User: How does an antibody grip a surface that mixes exposed hydrocarbon with long, flexible positive side chains? The target is small ribosomal subunit protein uS15c from Mamiellales, and the binder is an Fv.

Target: MTRPNLDDESIQMFKTGPNDTGSSSLQIALLTKRIESLTEHLLVNKKDYACQRGLRILLGQRSRLMKYLMKKDRAEYERVMDGLNLRIKSA

Starting Fv: VH: EVKLQESGPGLVAPSQSLSITCTVSGFSLTDYDVNWVRQPPGKGLEWLGMILSGGTTYYNSALKSRLSISKDNSKSQVFLKMNSLQTDDTARYYCARDYNSDEFNQIVYWGQGTSVTVSS VL: DIELTQSPASLAVSLGQRATISCRASKSVKSGGIDLLFWYQQKPGQPPKLLIYLALLLASGVPDRFWGSGSGTDFTLNIHPVEEEDAATYYCQHSDSDQITFGAGTKLEIK

Structure prediction before any mutation:
Amino acid sequence: MTRPNLDDESIQMFKTGPNDTGSSSLQIALLTKRIESLTEHLLVNKKDYACQRGLRILLGQRSRLMKYLMKKDRAEYERVMDGLNLRIKSA
Amino acid sequence: EVKLQESGPGLVAPSQSLSITCTVSGFSLTDYDVNWVRQPPGKGLEWLGMILSGGTTYYNSALKSRLSISKDNSKSQVFLKMNSLQTDDTARYYCARDYNSDEFNQIVYWGQGTSVTVSS
Amino acid sequence: DIELTQSPASLAVSLGQRATISCRASKSVKSGGIDLLFWYQQKPGQPPKLLIYLALLLASGVPDRFWGSGSGTDFTLNIHPVEEEDAATYYCQHSDSDQITFGAGTKLEIK
């Protein structure tokens, strides 16, 4: 599986500051890029069940971080969801 | 074990209101969203609305003016109310729990449904 | 709101052959790199059962002769080989942040 580079310009907008390497916002963005990569793989390799399990794990990790961010900082949650084209869900 | 059970009136006269109770067990309503879905005899599924774990409600835009969903977390009950019933509201009414906010509204656990007939 | 169009409305398939059921969305169902599209099986007298989630992922306990394909607006549910217990009605479903939509259903018969 390919892990996104922290220097990728598509990820930079989700940093909470220029030195951010691990915030919830950045982690959600990195997980979303990994999810996209696995989904593209599965379009061609439909019965790769190890990849399906891996994707389930990533989706769960992202969901937990999204819930955490929504509770901690609703405005930042909304910024990240909008920037990733993720649908915003009220509590 | 996750369970949902609907309880409703069976028969309702036209123009009256429908009230259905969904009693849940095996999970907390503060942790999961619950959906209402109906199915007329011999026809397809129609989503009615949902109540989120935090209490926010959403409704099918075509039916919104007639629907109200509420819950009592301490009693593990979700309530559906629908006003101004007509004969084409005859259907089996289901309550169902989605998986969670992990994936958007995949509906995994369904009650058996309760049959509602709207007739004079 | 997104409309889902299923085709065909019904089909009959011989045992052991492939069944292909189509679902077309009026606009893209993609969100954050994944397609918010789900497939359900419903047998008479039973509630629906989830088969495929996020267009591609096999739900727990579902045999791997079922699979989903497609992306964006055009999706299929495939069954191969078709078995007698697969006689059912199949629904696609899309979820939005504030709306859930079901397709009209496709009835599969075994001939």

Expert: It has to cover the nonpolar patches while offering partners to the polar groups it buries. All structures and binding changes here are computed, not measured. Numbering runs sequentially along each chain; binder residues carry VH or VL, and unprefixed residues are the target's.

Initially, VL CDR2 and nearby framework lie against the stretch from L42 to R56. Other loops meet the target's tail, where VH D33 pairs with K89 and VL D96 with R87. This design is the first reference.

User: What do VH S53G and VH D102E do?

Expert: The variant is a better predicted binder and becomes the reference. VH position 53, in CDR2, has no steady contact either way. In CDR3, VH D102 grazed S63 and K67; the longer glutamate also brushes M66 and R87 through K89. VH E103 gains packing on M66, while VH L52 loses it on K89 and VL D96 on R87. Extra reach toward positive residues may help, but neither mutation is tested alone.

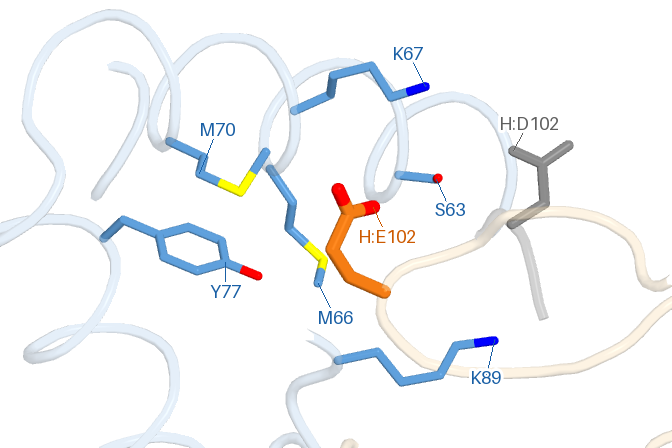
VH D102E near S63, M66, K67 and K89, with the old binder overlaid on the new pose, the old side chain gray, the new one orange and target residues blue. Dashes in these pictures mark polar contacts in a single prediction; some don't hold up in repeat predictions, and the text doesn't count them.

User: And VL S31I with VL L58G?

Expert: This scores below the reference, which stays. In CDR1, VL S31 hydrogen-bonded to the R87 backbone; isoleucine has no hydroxyl and packs on L86 instead. Neighboring VL G32 loses its backbone bond to N85. In CDR2, the backbone bond from VL position 58 moves from Q52 to R56, and VL L56 leaves L43. Both loops seem disturbed.

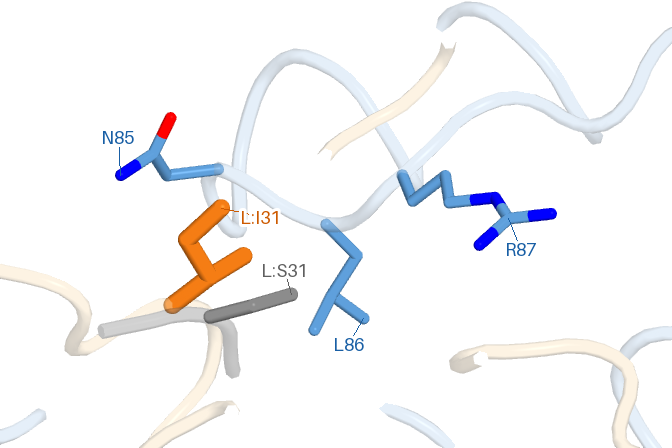
VL S31I beside N85, L86 and R87.

User: What about VH L52Y, VH Y58Q, VH E103D and VL I34L?

Expert: The modelled interaction gets weaker, so these are dropped. In CDR2, VH Y52 packs on K89 and S90 rather than S90 and A91, and VH position 58 still only grazes S90. VH D103 keeps the glutamate's salt bridge to R62 and packing on M66. In CDR1, VL L34 adds I35 to its L59 contact. With VH E102 also gaining a salt bridge to K89, the contacts don't explain the decline.

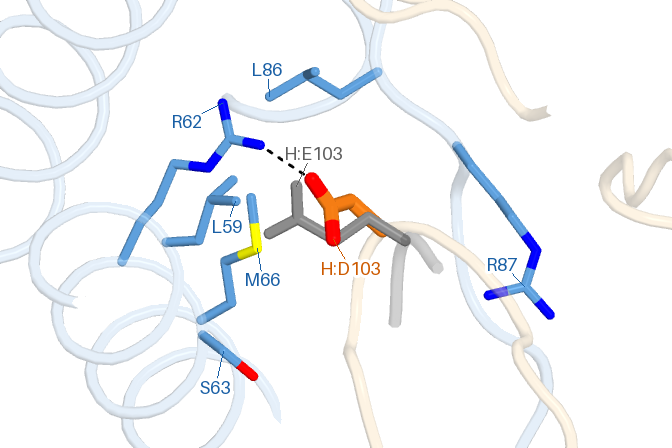
VH E103D near R62, M66 and R87.

User: Suppose VH E103D comes with VH L52S, VH Y58N and VL I34V?

Expert: That combination is predicted to bind better and becomes the reference. Every side chain shrinks. VH S52 merely brushes A91, VH N58 has no steady contact, and VL V34 lightly touches I35, T39 and L59. VH D103 trades R62 and M66 for a backbone hydrogen bond with R87, while VL K30 and VL S31 gain bonds to N85. Less bulk may let the loops settle against the tail. VH E103D was also in the previous variant, so it doesn't ensure a gain.

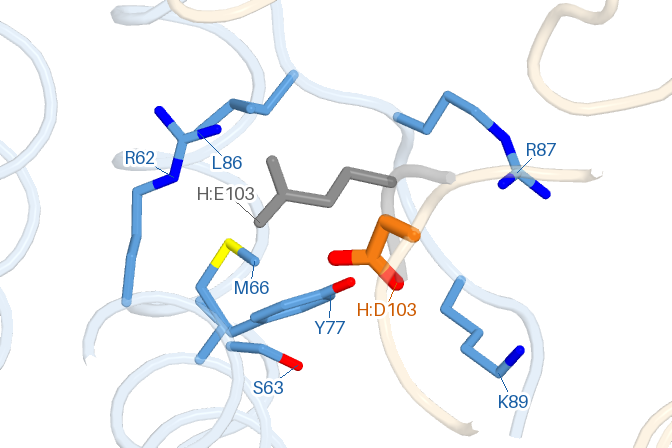
VH E103D amid R62, M66, L86 and R87.

User: How do VH S101G, VH F104W, VL V34L and VL D96S fare?

Expert: They are expected to reduce affinity and aren't kept. In the CDR3 loops, VH position 101 still grazes K67 and K89, VH W104 packs on L59 as phenylalanine did, and VL position 96 still brushes R87. VL L34 now packs on I35, but VL K30, VL G32 and VL G33 lose backbone bonds to N85, R62 and T39, respectively. Leucine may nudge that loop out of place.

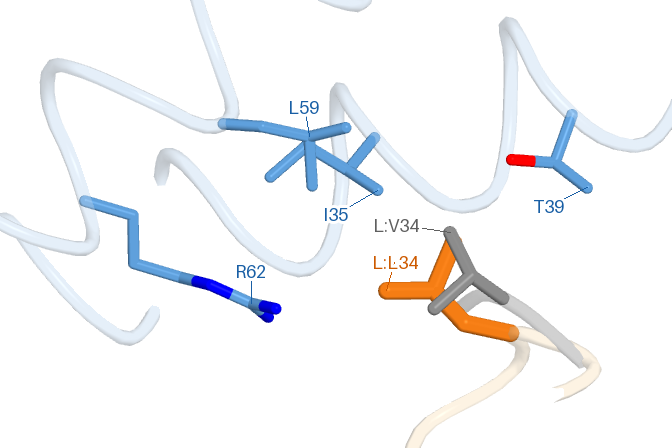
VL V34L beside I35, T39 and L59.

User: What if the neighbors swap, as VL S31G and VL G32S?

Expert: The result is a far poorer predicted binder, and the reference stands. VL S31 bonded to the N85 backbone, and the backbone of VL G32 bonded to R62 and N85. Only glancing contacts replace these. The swap removes a well-placed hydroxyl and adds a side chain where glycine probably permits a close approach.

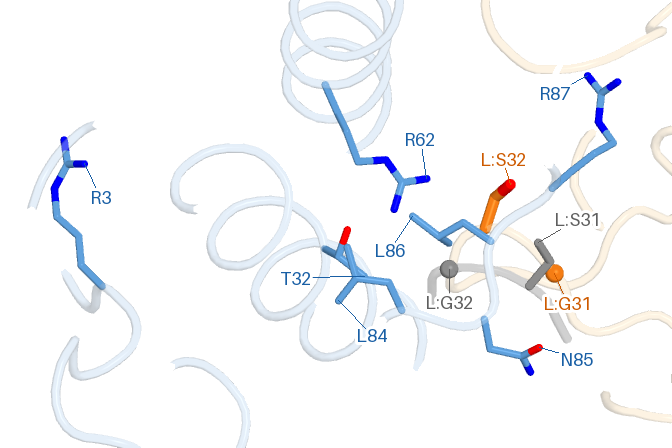
VL S31G and VL G32S near R62, N85 and L86.

User: And VH F104V with VL L57V?

Expert: Predicted binding is much worse, so both are discarded. VH F104 rested on L59, whereas the shorter valine makes no steady contact. In CDR2, VL L57 packed on Q52 and L55; valine meets R56 instead, and VL L56 loses L43. Both mutations plausibly leave helical surface less well covered.

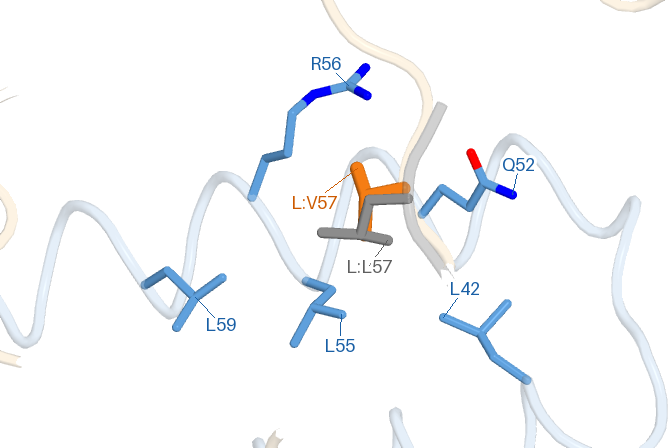
VL L57V near Q52, L55 and R56.

User: What happens with VL S31F, VL L36Y, VL Y53S and VL L57F?

Expert: The variant scores below the reference and is set aside. VL F31 gives up serine's bond to N85 and packs on R87, as does VL Y36, where leucine had no steady contact. Framework VL Y53 both packed on and hydrogen-bonded to R56; serine does neither. VL F57 extends its packing to R56 and L59, but VL L56 loses L43 and Q52. The new aromatic contacts apparently don't repay these losses.

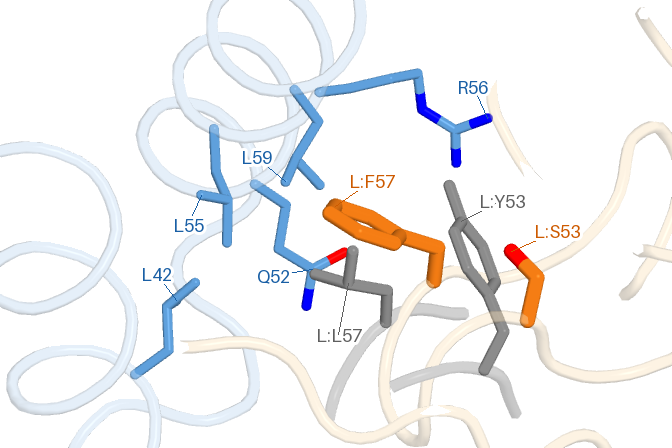
VL L57F and VL Y53S around Q52, L55, R56 and L59.

User: What about reverting with VH D103E and VL V34I?

Expert: The modelled interaction gets far weaker, so neither is retained. VH E103 returns to the R62 salt bridge, abandoning the backbone bond with R87. VL I34 packs on L59 again, while VH F104 loses that residue and VL K30 loses N85. At least one of the shorter side chains evidently matters here, and a salt bridge is no guarantee of improvement.

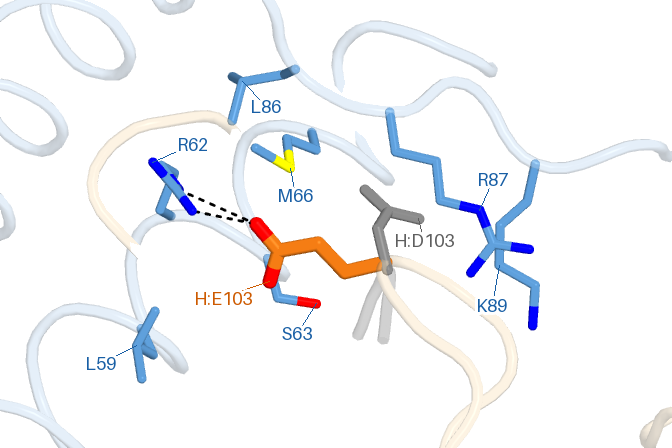
VH D103E near R62, M66 and R87.

User: And VH D33E with VL V34T?

Expert: Predicted affinity is about unchanged, and the reference stays. In CDR1, the acid at VH position 33 switches its salt bridge from K89 to R87. Threonine, shaped much like valine, keeps the light touches on I35, T39 and L59, suggesting that size matters more than polarity there. VL L54 packs on L59 as VH F104 leaves it.

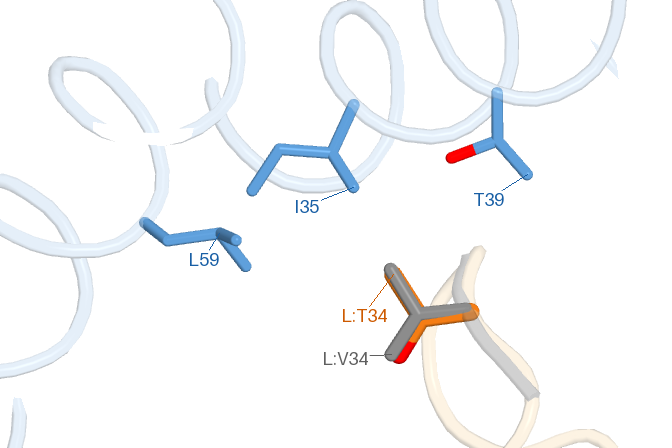
VL V34T beside I35, T39 and L59.

User: Where do VH T56I and VL G32Q lead?

Expert: They give a much poorer predicted binder and are dropped. In CDR2, VH T56 packed on S90 and bonded to the A91 backbone; isoleucine just grazes S90. VL Q32 packs on N85 and L86 but loses glycine's backbone bonds, and VL K30 and VL S31 lose theirs to N85. Crowding at VL position 32 is a likely cause.

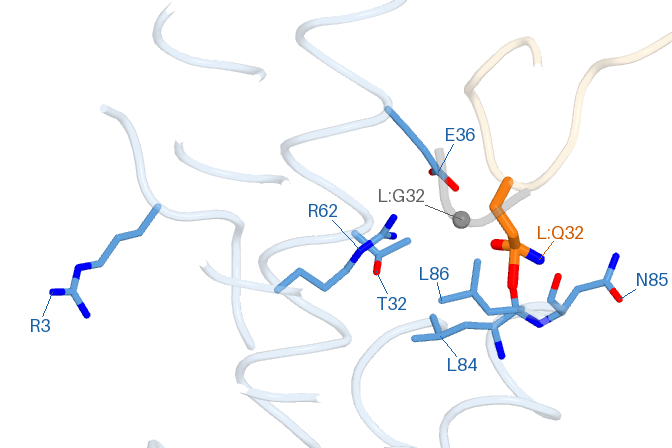
VL G32Q near R62, N85 and L86.

User: What of VH D103G, VL G33E, VL L54Y and VL L58I?

Expert: These are expected to reduce affinity sharply and aren't carried forward. The pose shifts, and VH G103 loses the bond to R87. VL G33 had a backbone bond to T39; glutamate instead presses on E36 and sits near E40, where like charges probably repel. In CDR2, VL Y54 packs on L59, which leucine only brushed, and VL I58 keeps the backbone bond to Q52 but loses R56.

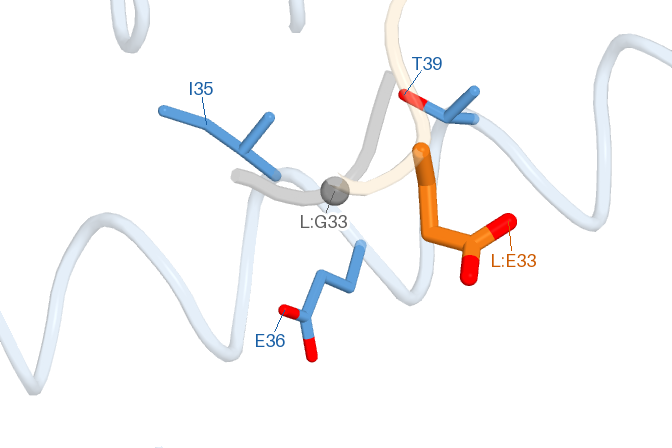
VL G33E beside I35, E36 and T39.

User: How about VH T56R and VL D96M?

Expert: The variant scores about level with the reference, which remains. VH R56 only brushes S90 and A91, losing threonine's hydrogen bond, and VL M96 grazes R87 as aspartate did. VL K30 loses N85, while VL S31 moves its bond from N85 to the R87 backbone. These particular contacts appear replaceable.

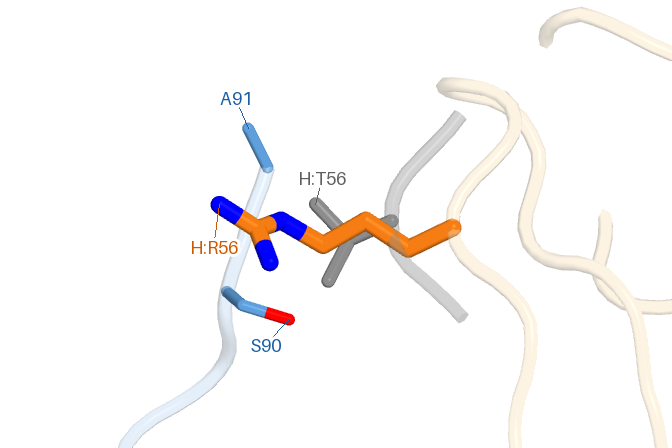
VH T56R beside S90 and A91.

User: And VH T56I, VL G33S, VL L56N and VL L58R?

Expert: This is predicted to bind far worse and is discarded. No reliable pose emerges, so the new contacts are unknown. The old residues held S90 and A91, T39, L43 and Q52, and Q52 and R56, respectively. VL N56 is a polar substitute for leucine against L43, and VL R58 could repel the target's R56, but these are conjectures.

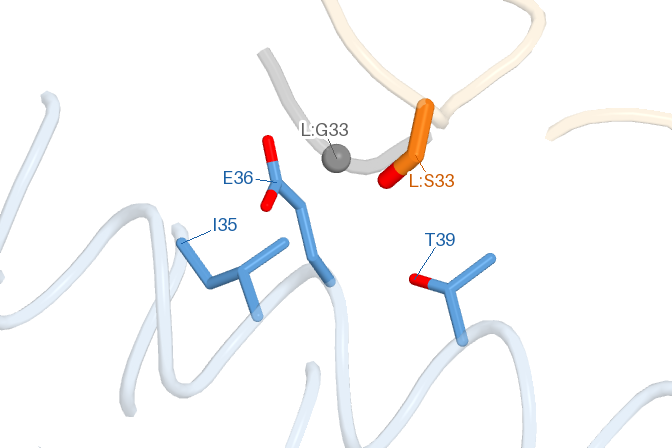
VL G33S with I35, E36 and T39.

User: What do VL G32L, VL G33N, VL L54F and VL D96A do?

Expert: They score far below the reference and aren't kept. The pose shifts. VL L32 retains the backbone bond to R62 but exchanges N85 for packing on L86 and I88. VL N33 bonds to R62 instead of T39, VL F54 packs more firmly on L59, and VL A96 grazes K89 rather than R87. Filling both glycine positions probably displaces the loop.

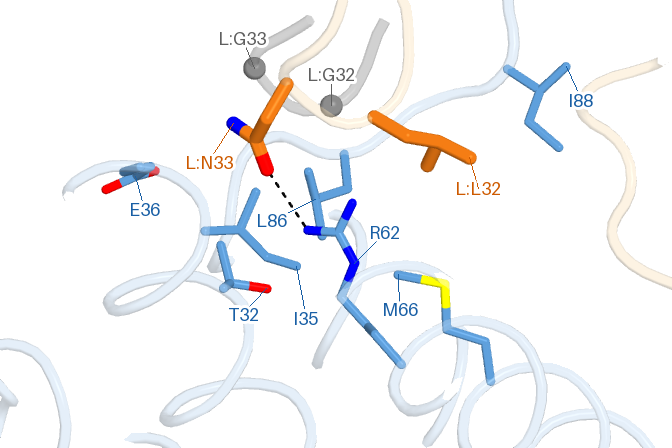
VL G32L and VL G33N near I35, R62, L86 and I88, with the old binder overlaid on the new pose.

User: Which design comes out best?

Expert: The fourth variant, a far better predicted binder than the start, with a moderately confident interface. It carries VH L52S, VH S53G, VH Y58N, VH D102E, VH E103D and VL I34V.

Final Fv: VH: EVKLQESGPGLVAPSQSLSITCTVSGFSLTDYDVNWVRQPPGKGLEWLGMISGGGTTNYNSALKSRLSISKDNSKSQVFLKMNSLQTDDTARYYCARDYNSEDFNQIVYWGQGTSVTVSS VL: DIELTQSPASLAVSLGQRATISCRASKSVKSGGVDLLFWYQQKPGQPPKLLIYLALLLASGVPDRFWGSGSGTDFTLNIHPVEEEDAATYYCQHSDSDQITFGAGTKLEIK

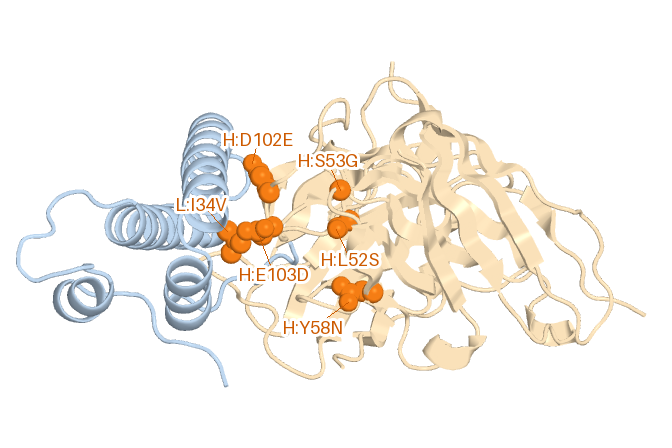
The final complex, with the target pale blue, the binder pale orange and side chains that differ from the start as orange spheres.

User: So what does this target want?

Expert: The predictions favor a compact VL CDR1 that binds largely through its backbone: serine at VL 31, glycines at VL 32 and VL 33 against N85, R62 and T39, and small valine or threonine at VL 34.

Along the helices, they favor leucines at VL 56 through VL 58, tyrosine at VL 53 against R56, and probably phenylalanine at VH 104 near L59. VL D64, VL W67, VL S69 and VL S71 add framework contacts that no mutation tests. Near the tail, the preferred design has acids at VH 33 and VH 102 and a short aspartate at VH 103, while VH 56 and VL 96 show some tolerance.

Most mutations came in groups, so individual preferences are inferences. The patterns to avoid are replacing either CDR1 glycine, putting an acid near E36 and E40, and trading the backbone hydrogen bonds of VL CDR1 for bulkier packing.